# Side-chain substitutions in a minibinder against asymmetrical bis(5'-nucleosyl)-tetraphosphatase

Target sequence: MKEKSCGAVVYKIINDQRYYLVEKMNLGHTSIPKGHVEPTDKNDEDTARREIKEETSLNVTIDTGFKHHINYSPFPGINKDVYFFVAECKEDTIAHDDHDDEVKSCIWLPIKEAIDAVTFETDKKTLRKADEYLKNKNN

Starting binder sequence: MTLEEAKEKYPKNKEAFDKFAELIEAAKKDGPEAFKLADEVLDLFVEKGYLTPEQKENWLQGVPEYAKDADKALTLFLGAILKALEQ

This is the structural model for those sequences.
Amino acid sequence: MKEKSCGAVVYKIINDQRYYLVEKMNLGHTSIPKGHVEPTDKNDEDTARREIKEETSLNVTIDTGFKHHINYSPFPGINKDVYFFVAECKEDTIAHDDHDDEVKSCIWLPIKEAIDAVTFETDKKTLRKADEYLKNKNN
Amino acid sequence: MTLEEAKEKYPKNKEAFDKFAELIEAAKKDGPEAFKLADEVLDLFVEKGYLTPEQKENWLQGVPEYAKDADKALTLFLGAILKALEQ
Repeated sequence: MKEKSCGAVVYKIINDQRYYLVEKMNLGHTSIPKGHVEPTDKNDEDTARREIKEETSLNVTIDTGFKHHINYSPFPGINKDVYFFVAECKEDTIAHDDHDDEVKSCIWLPIKEAIDAVTFETDKKTLRKADEYLKNKNN
Repeated sequence: MTLEEAKEKYPKNKEAFDKFAELIEAAKKDGPEAFKLADEVLDLFVEKGYLTPEQKENWLQGVPEYAKDADKALTLFLGAILKALEQ
């Protein structure tokens, strides 16, 4: 069985410092926004934007110059692909989920703290690669 | 195979299966405790060499996806562990 999810490393700039959005999940782990593709999504970017809006209420600008691919088996007989973009939030809106299903809270953290906070190595790697991309883009 | 049968067949892993029993109870009402117990159960099998750290990471990422169908998820989880022990 094949599954596919899309999301993004969401960041904002405050006083020339980058802060990354992490989600503390109701199950007790910490992750970055992503979710399964749906039939109504036009493309991977659309999936990522929809999932970020659903999970955080944030409007973001997706940067398709970064696209990180993860492939793994979350269970025997399942093959899952995850694609992460980077996305900028320029609004001063407070990040929050729109209901009480999966996300407990959203937190903005500098890169080191964000990497330390997320539970899974694949999310830590995604954050590192996104930060490297953004550093090189903004020299 | 039932969890009780697994404990009798694999006595070296009794601690891990006792924690699996706690996981089953937590999955009914305490999602964060269930996630923590799943992590601990997998750690015990990694420590004994039956699973790799990568397999644990991958399976643990699947737990949130299956949380809404806990009975199915726990059955598959136990089955996967038992297959790893048969090696």

The target is bis(5'-nucleosyl)-tetraphosphatase [asymmetrical], and the binder is a helical minibinder of 87 residues. Target loops supply the hydrophobic residues L27, F75, P76 and F120 to the site. Target strands contribute E3, H29, Y72, I78 and K80, and a helix adds E121 and T122.

In the starting binder, helix 4 makes most of the contacts, through residues between E57 and Y66. Helix 3 places P32 against target L27, and F35 against target H29 and F120. Helix 5 rests L76 and A80 on target F75 and P76, respectively.

All structures and effects described here are computed predictions, and none rests on a measurement. Each step alters the current lead, meaning the best design up to that point, and is judged against it.

## Binder positions facing target F75 and P76

Step 1, K83->E, is predicted to leave binding about the same, and the starting design remains the current lead. Neither lysine nor glutamate at this helix 5 position keeps a steady contact with the target, which may be why reversing the charge matters so little. Elsewhere, binder E65 loses its packing against target K80.

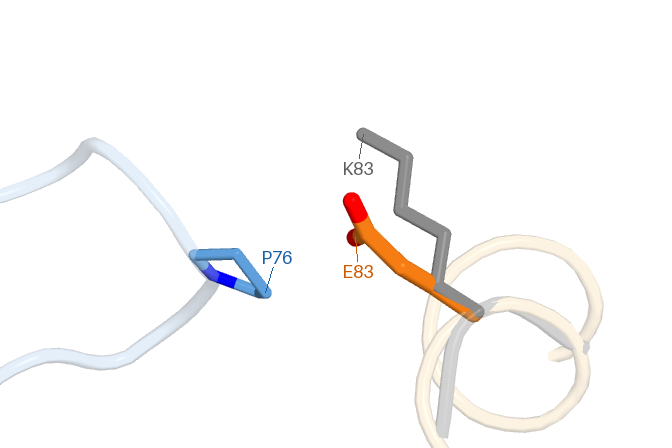
K83->E near target P76, with the old binder superimposed on the new pose, the old side chain in gray, the new one in orange and the target in blue. In every panel, a dashed line is a polar contact in that particular model; some don't hold up in repeat predictions, and the text doesn't count them.

In step 2, W59->L is predicted to boost binding. The tryptophan on helix 4 lies against target P76, whereas the leucine meets the neighboring target F75. Binder K83 now reaches target P76, while binder E65 stops packing against target K80. A smaller, branched hydrophobic side chain plausibly fits this loop better than the broad indole ring and lets helix 5 settle beside the proline. L59 is carried forward.

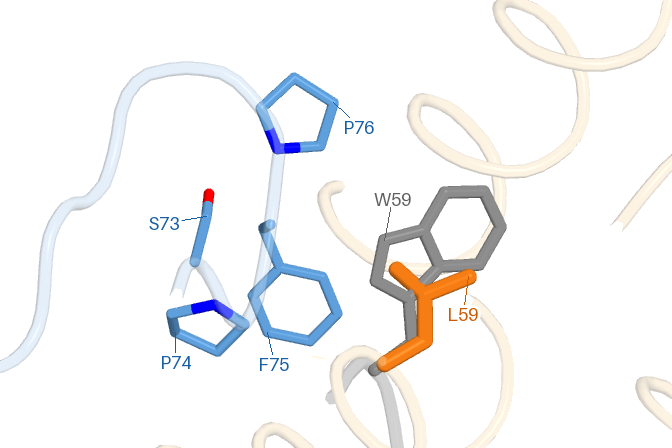
W59->L beside target S73, P74, F75 and P76.

Step 3 repeats K83->E on the design containing L59, where it is predicted to boost binding. Both the lysine and the glutamate lean on target P76. On helix 3, binder P32 gains packing against target L27, and binder F35 draws away from target L27 and T119.

Proline offers no charge to pair with, so these contacts do not explain a preference for glutamate. The contrast with step 1 suggests that position 83 starts to matter once the leucine at 59 has helped bring it into the interface. E83 joins L59 in the current lead.

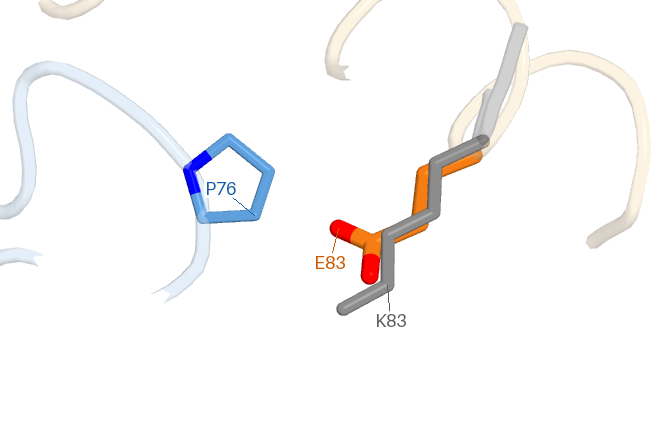
K83->E next to target P76.

## Helices 3 and 4 around target Y72 and F120

N58->W, in step 4, is predicted to diminish binding sharply. The asparagine on helix 4 sits against the ring of target Y72. With tryptophan, the binder can no longer be placed reliably on the target, so its new contacts are unknown. Although two aromatic rings can stack well, the likely difficulty is that a space suited to asparagine cannot hold an indole. N58 stays.

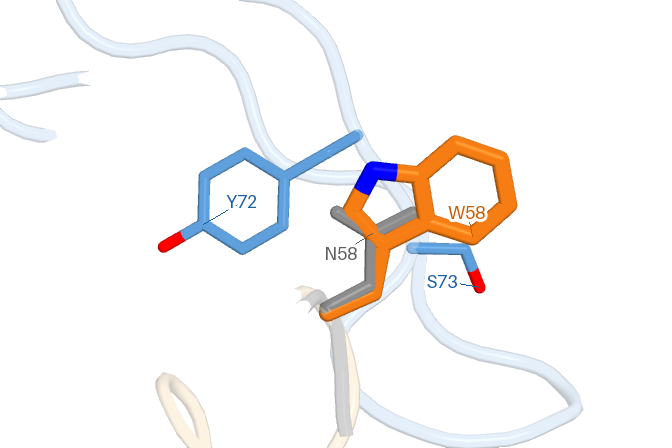
N58->W with target Y72 and S73.

Step 5 introduces E57->K, which is predicted to diminish binding greatly. Binder E57 lies along target F120 and E121 and forms hydrogen bonds to the backbone of target E121 and T122. The lysine variant has no dependable bound arrangement. Backbone NH groups at the beginning of a helix are good partners for a carboxylate, and lysine cannot accept their hydrogen bonds. Loss of such a helix cap is a reasonable explanation, and the current lead keeps E57.

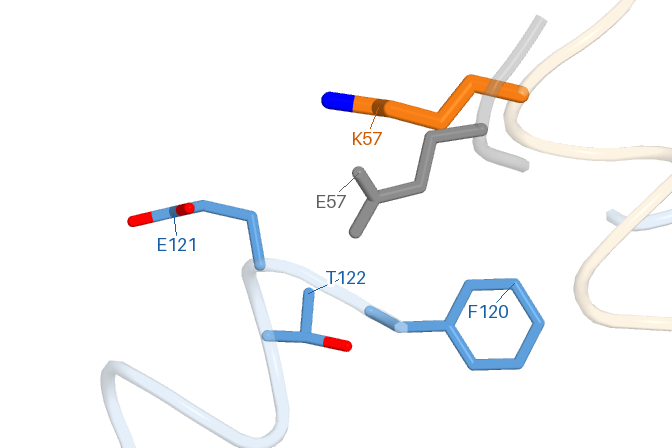
E57->K alongside target F120, E121 and T122.

The substitution in step 6, D39->E, is predicted to diminish binding severely and is not retained. The aspartate on helix 3 has no persistent target contact, yet the placement of the whole binder becomes uncertain with glutamate. The charge is unchanged and the side chain grows by just a methylene group. The contacts offer no explanation for so large an effect.

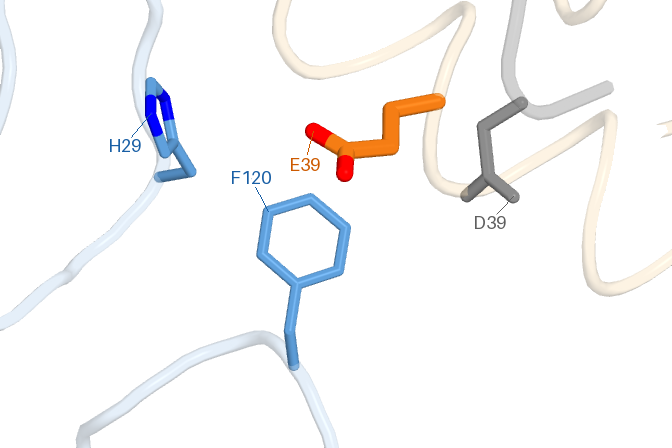
D39->E near target H29 and F120, with the variant superimposed on the earlier design's pose.

## The polar patch at target K80 and the adjoining loop

In step 7, E65->Q is predicted to diminish binding by a wide margin. Binder E65, on helix 4, lies against target K80, forms a salt bridge with it and makes a hydrogen bond to target H36. It also sits close to the like charge of target E3. The glutamine variant yields no trustworthy complex. An amide preserves the shape and should relieve any repulsion, so the result suggests that attraction to the lysine is worth more than that relief. E65 is kept.

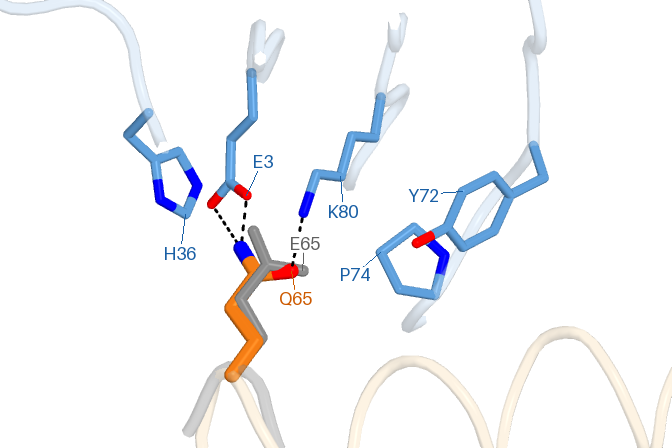
E65->Q among target E3, H36, Y72, P74 and K80.

Step 8 makes the substitution L76->F and is predicted to diminish binding strongly. The leucine on helix 5 nestles against target F75, while the phenylalanine variant cannot be positioned with confidence. Both side chains are hydrophobic, which points to shape as the probable cause: a rigid, flat ring may not fit where a branched aliphatic group does. The current lead retains L76.

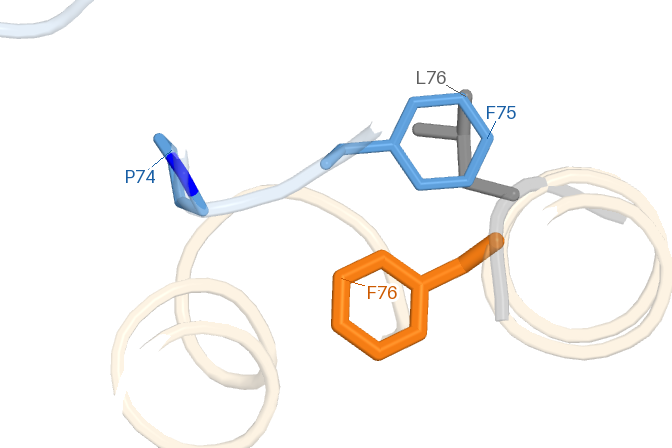
L76->F beside target P74 and F75.

## Across the binding face of helices 3, 4 and 5

Step 9 combines F35->W + L59->R + E83->R, a set predicted to diminish binding greatly. In the current lead, F35 touches target H29 and F120, L59 touches target F75, and E83 touches target P76. No reliable complex emerges for the variant, which is set aside. The tryptophan adds bulk, one arginine puts charge into a hydrophobic contact, and the other reverses the charge adopted in step 3. Any of these could contribute, and their effects cannot be separated.

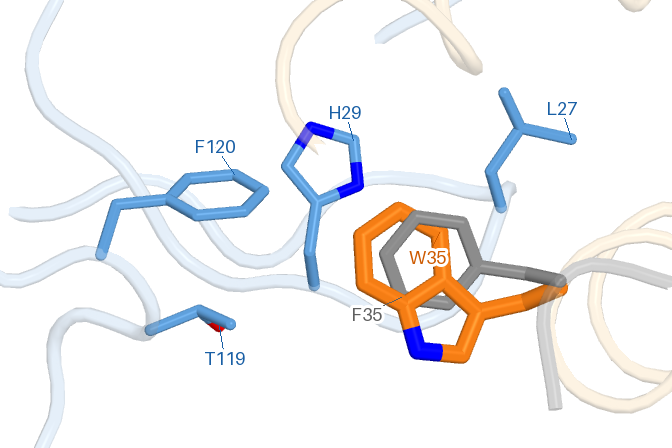
F35->W with target L27, H29, T119 and F120.

Together, E57->L + Q61->K + L76->H in step 10 are predicted to diminish binding sharply. How this variant would sit on the target is unresolved. Leucine cannot reproduce the hydrogen bonds from binder E57 to the target backbone. Lysine replaces a helix 4 glutamine that rests on target Y72 and F120 and forms a hydrogen bond with target T122. Histidine brings a polar ring to the position facing target F75.

The outcome agrees with the sensitivity of binder positions 57 and 76 in steps 5 and 8, but it does not isolate the role of Q61. None of the substitutions is kept.

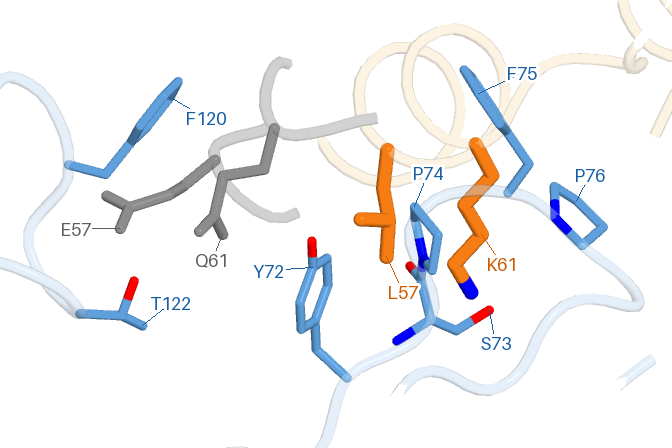
E57->L + Q61->K near target Y72, F75, F120 and T122, with the variant overlaid on the earlier design's pose.

## Binder positions facing target L27 and H29

Step 11, P64->A, is predicted to boost binding. The proline is in close contact with target L27 and H29, whereas the alanine only grazes them. Other contacts shift as well: binder F35 gains target L27 and gives up target F120, and binder V63 comes to rest on target F75.

Position 64 lies within helix 4, where proline lacks the backbone NH needed for regular helical hydrogen bonding. Alanine favors helices, so a more regular helix 4 may present the neighboring side chains better and outweigh the reduced direct contact. A64 enters the current lead alongside L59 and E83.

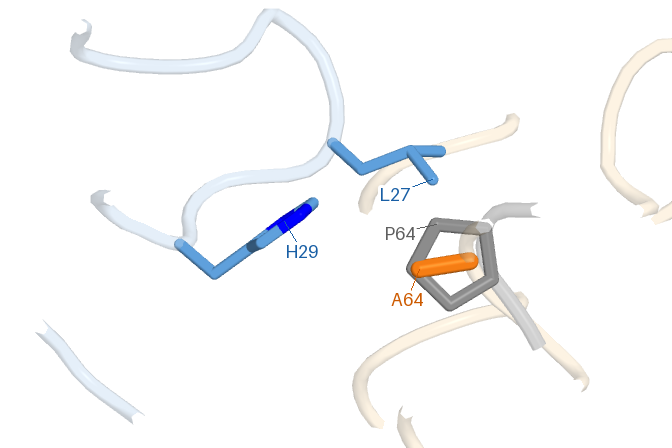
P64->A facing target L27 and H29.

With G31->L in step 12, predicted binding is essentially unchanged. Glycine at this helix 3 position just brushes target L27, and leucine does no more despite its size. The added hydrophobic surface apparently finds little to bury itself against, and G31 remains.

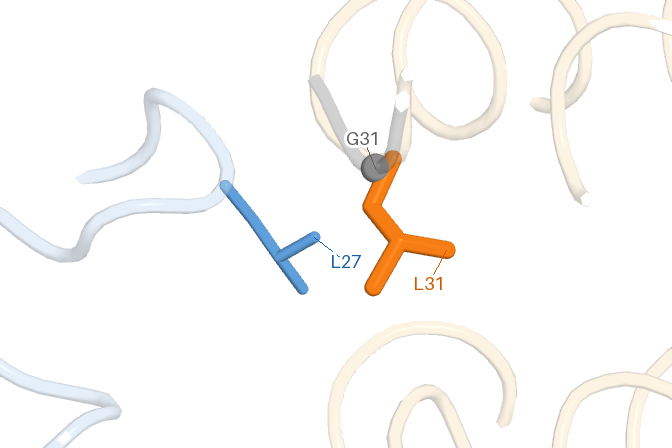
G31->L near target L27.

## The rim of the interface and the surrounding scaffold

In step 13, L23->M + E25->K + G79->N is predicted to boost binding. Binder positions 23 and 25 lie on helix 2 and position 79 on helix 5, and none holds a steady target contact before or after. The only contact to change is between binder F77 and target F75, which is lost, so the contacts do not account for the gain. Altered internal packing or surface charge could be involved, but no single substitution can be credited. All three are carried forward.

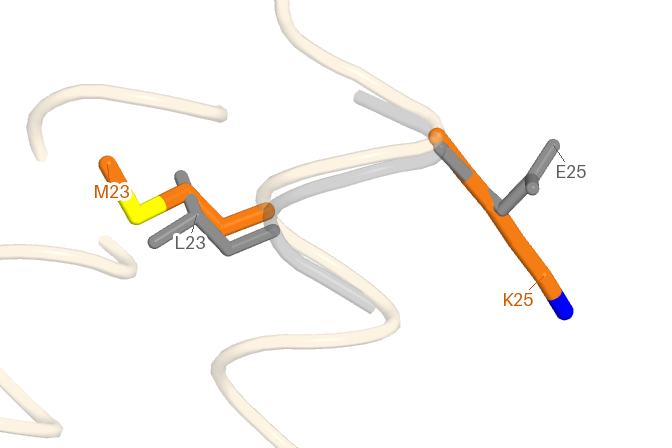
L23->M + E25->K, with no target residue close enough to be drawn.

Step 14 brings P32->A + L59->G + D69->N, which is predicted to diminish binding. Alanine at binder position 32 preserves the proline's contact with target L27, and position 69, in a binder loop, has no lasting target contact in either form. At position 59, the leucine's packing against target F75 gives way to a glancing approach to target P74 and F75, while binder F77 regains its contact with target F75.

Glycine removes a hydrophobic side chain and tends to loosen helices, making it a plausible cause, although it is not tested alone. The current lead is unchanged.

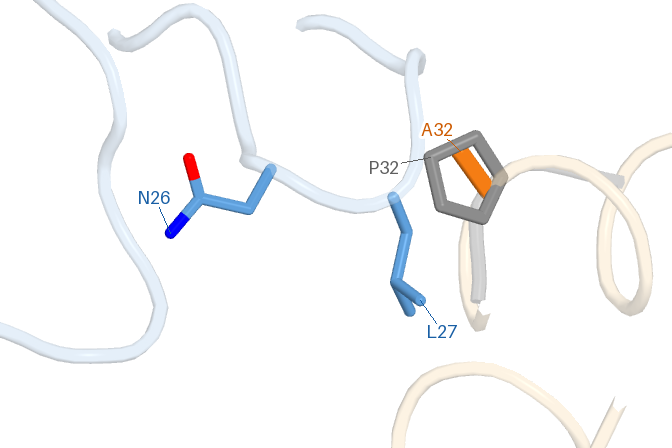
P32->A beside target N26 and L27.

E33->K, in step 15, is predicted to have no appreciable effect on binding and is not adopted. Although this helix 3 position directly follows binder P32, neither glutamate nor lysine engages the target steadily. The reversed charge presumably faces solvent.

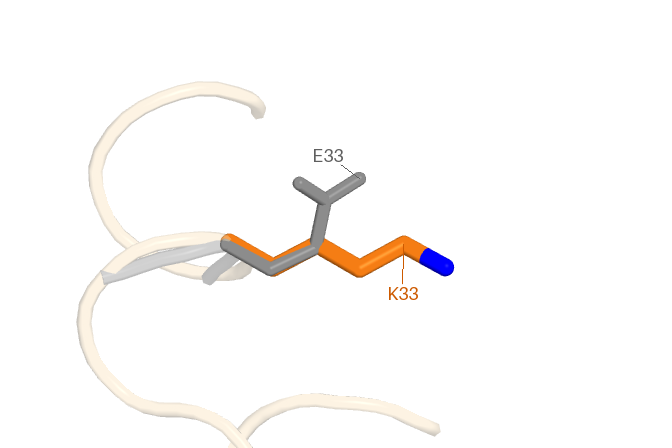
E33->K, with no target residue near enough to appear.

Predicted binding holds about level in step 16, K72->L. This binder position on helix 5 lacks a stable target contact with either side chain. Exchanging a charge for a hydrophobic group seems to offer little without a partner surface, and K72 stays.

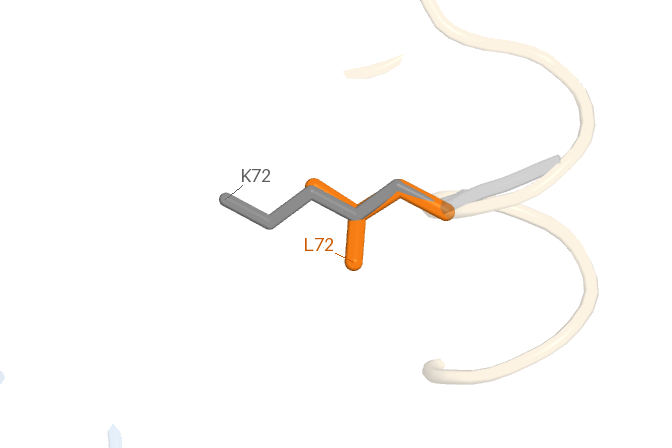
K72->L, with no target residue within drawing range.

Step 17 introduces I24->A and is predicted to leave binding much as it is. Neither residue at this helix 2 position makes sustained contact with the target. The modelled interface appears to tolerate the shorter side chain without gaining from it, so the current lead keeps I24.

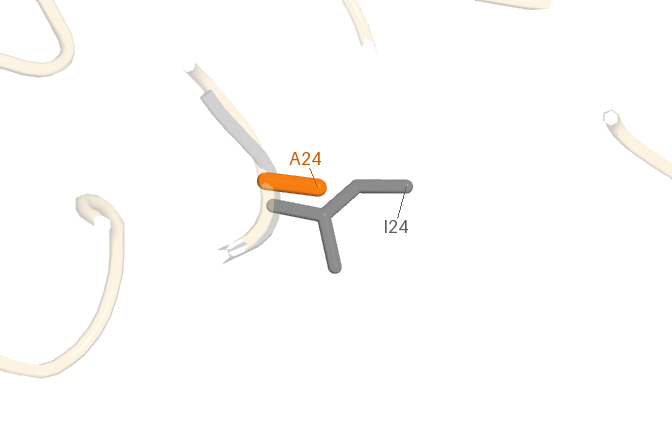
I24->A, with no target residue close enough to be shown.

## The assembled interface

The best design overall is the one from step 13, which carries L23->M + E25->K + W59->L + P64->A + G79->N + K83->E. Together these substitutions are predicted to boost binding greatly over the starting design, and the interface is modelled with confidence.

Final binder sequence: MTLEEAKEKYPKNKEAFDKFAEMIKAAKKDGPEAFKLADEVLDLFVEKGYLTPEQKENLLQGVAEYAKDADKALTLFLNAILEALEQ

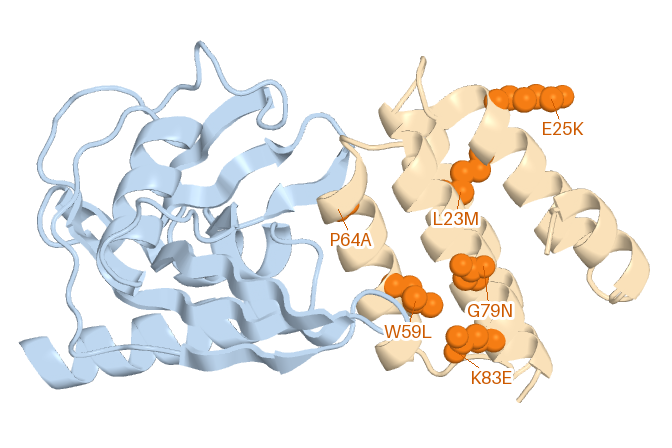
The whole final complex, with the target in pale blue, the binder in pale orange and the side chains that differ from the start as orange spheres.

The predictions favor a binder whose helix 4 combines acidic anchors with closely fitted packing. Glutamate suits binder position 57, where it forms a hydrogen bond to the backbone of target E121, and position 65, where it forms salt bridges with target K34 and K80 in the final design. Between them, a compact N58 meets target Y72, L60 covers target F120, and Q61 touches both rings while forming a hydrogen bond with target T122. Alanine is preferred to proline at position 64. The final model also pairs binder Y66 with target E3 by a hydrogen bond and binder K68 with target E102 by a salt bridge, although no step tests either.

The target loops are best matched by mostly hydrophobic side chains. Binder L59, V63, Y66 and L76 gather around target F75, with leucine favored over tryptophan at 59 and over phenylalanine at 76. Binder A80 and E83 lie against target P76, the glutamate being favored only with L59 present. Binder P32, F35 and A67 cover target L27, and F35 also reaches target H29.

The predictions argue against bulky rings at binder positions 58 and 76, loss of the negative charge at 57 or 65, and lengthening D39 to glutamate. Arginine or glycine at 59 also appears best avoided, though that evidence comes only from combined substitutions.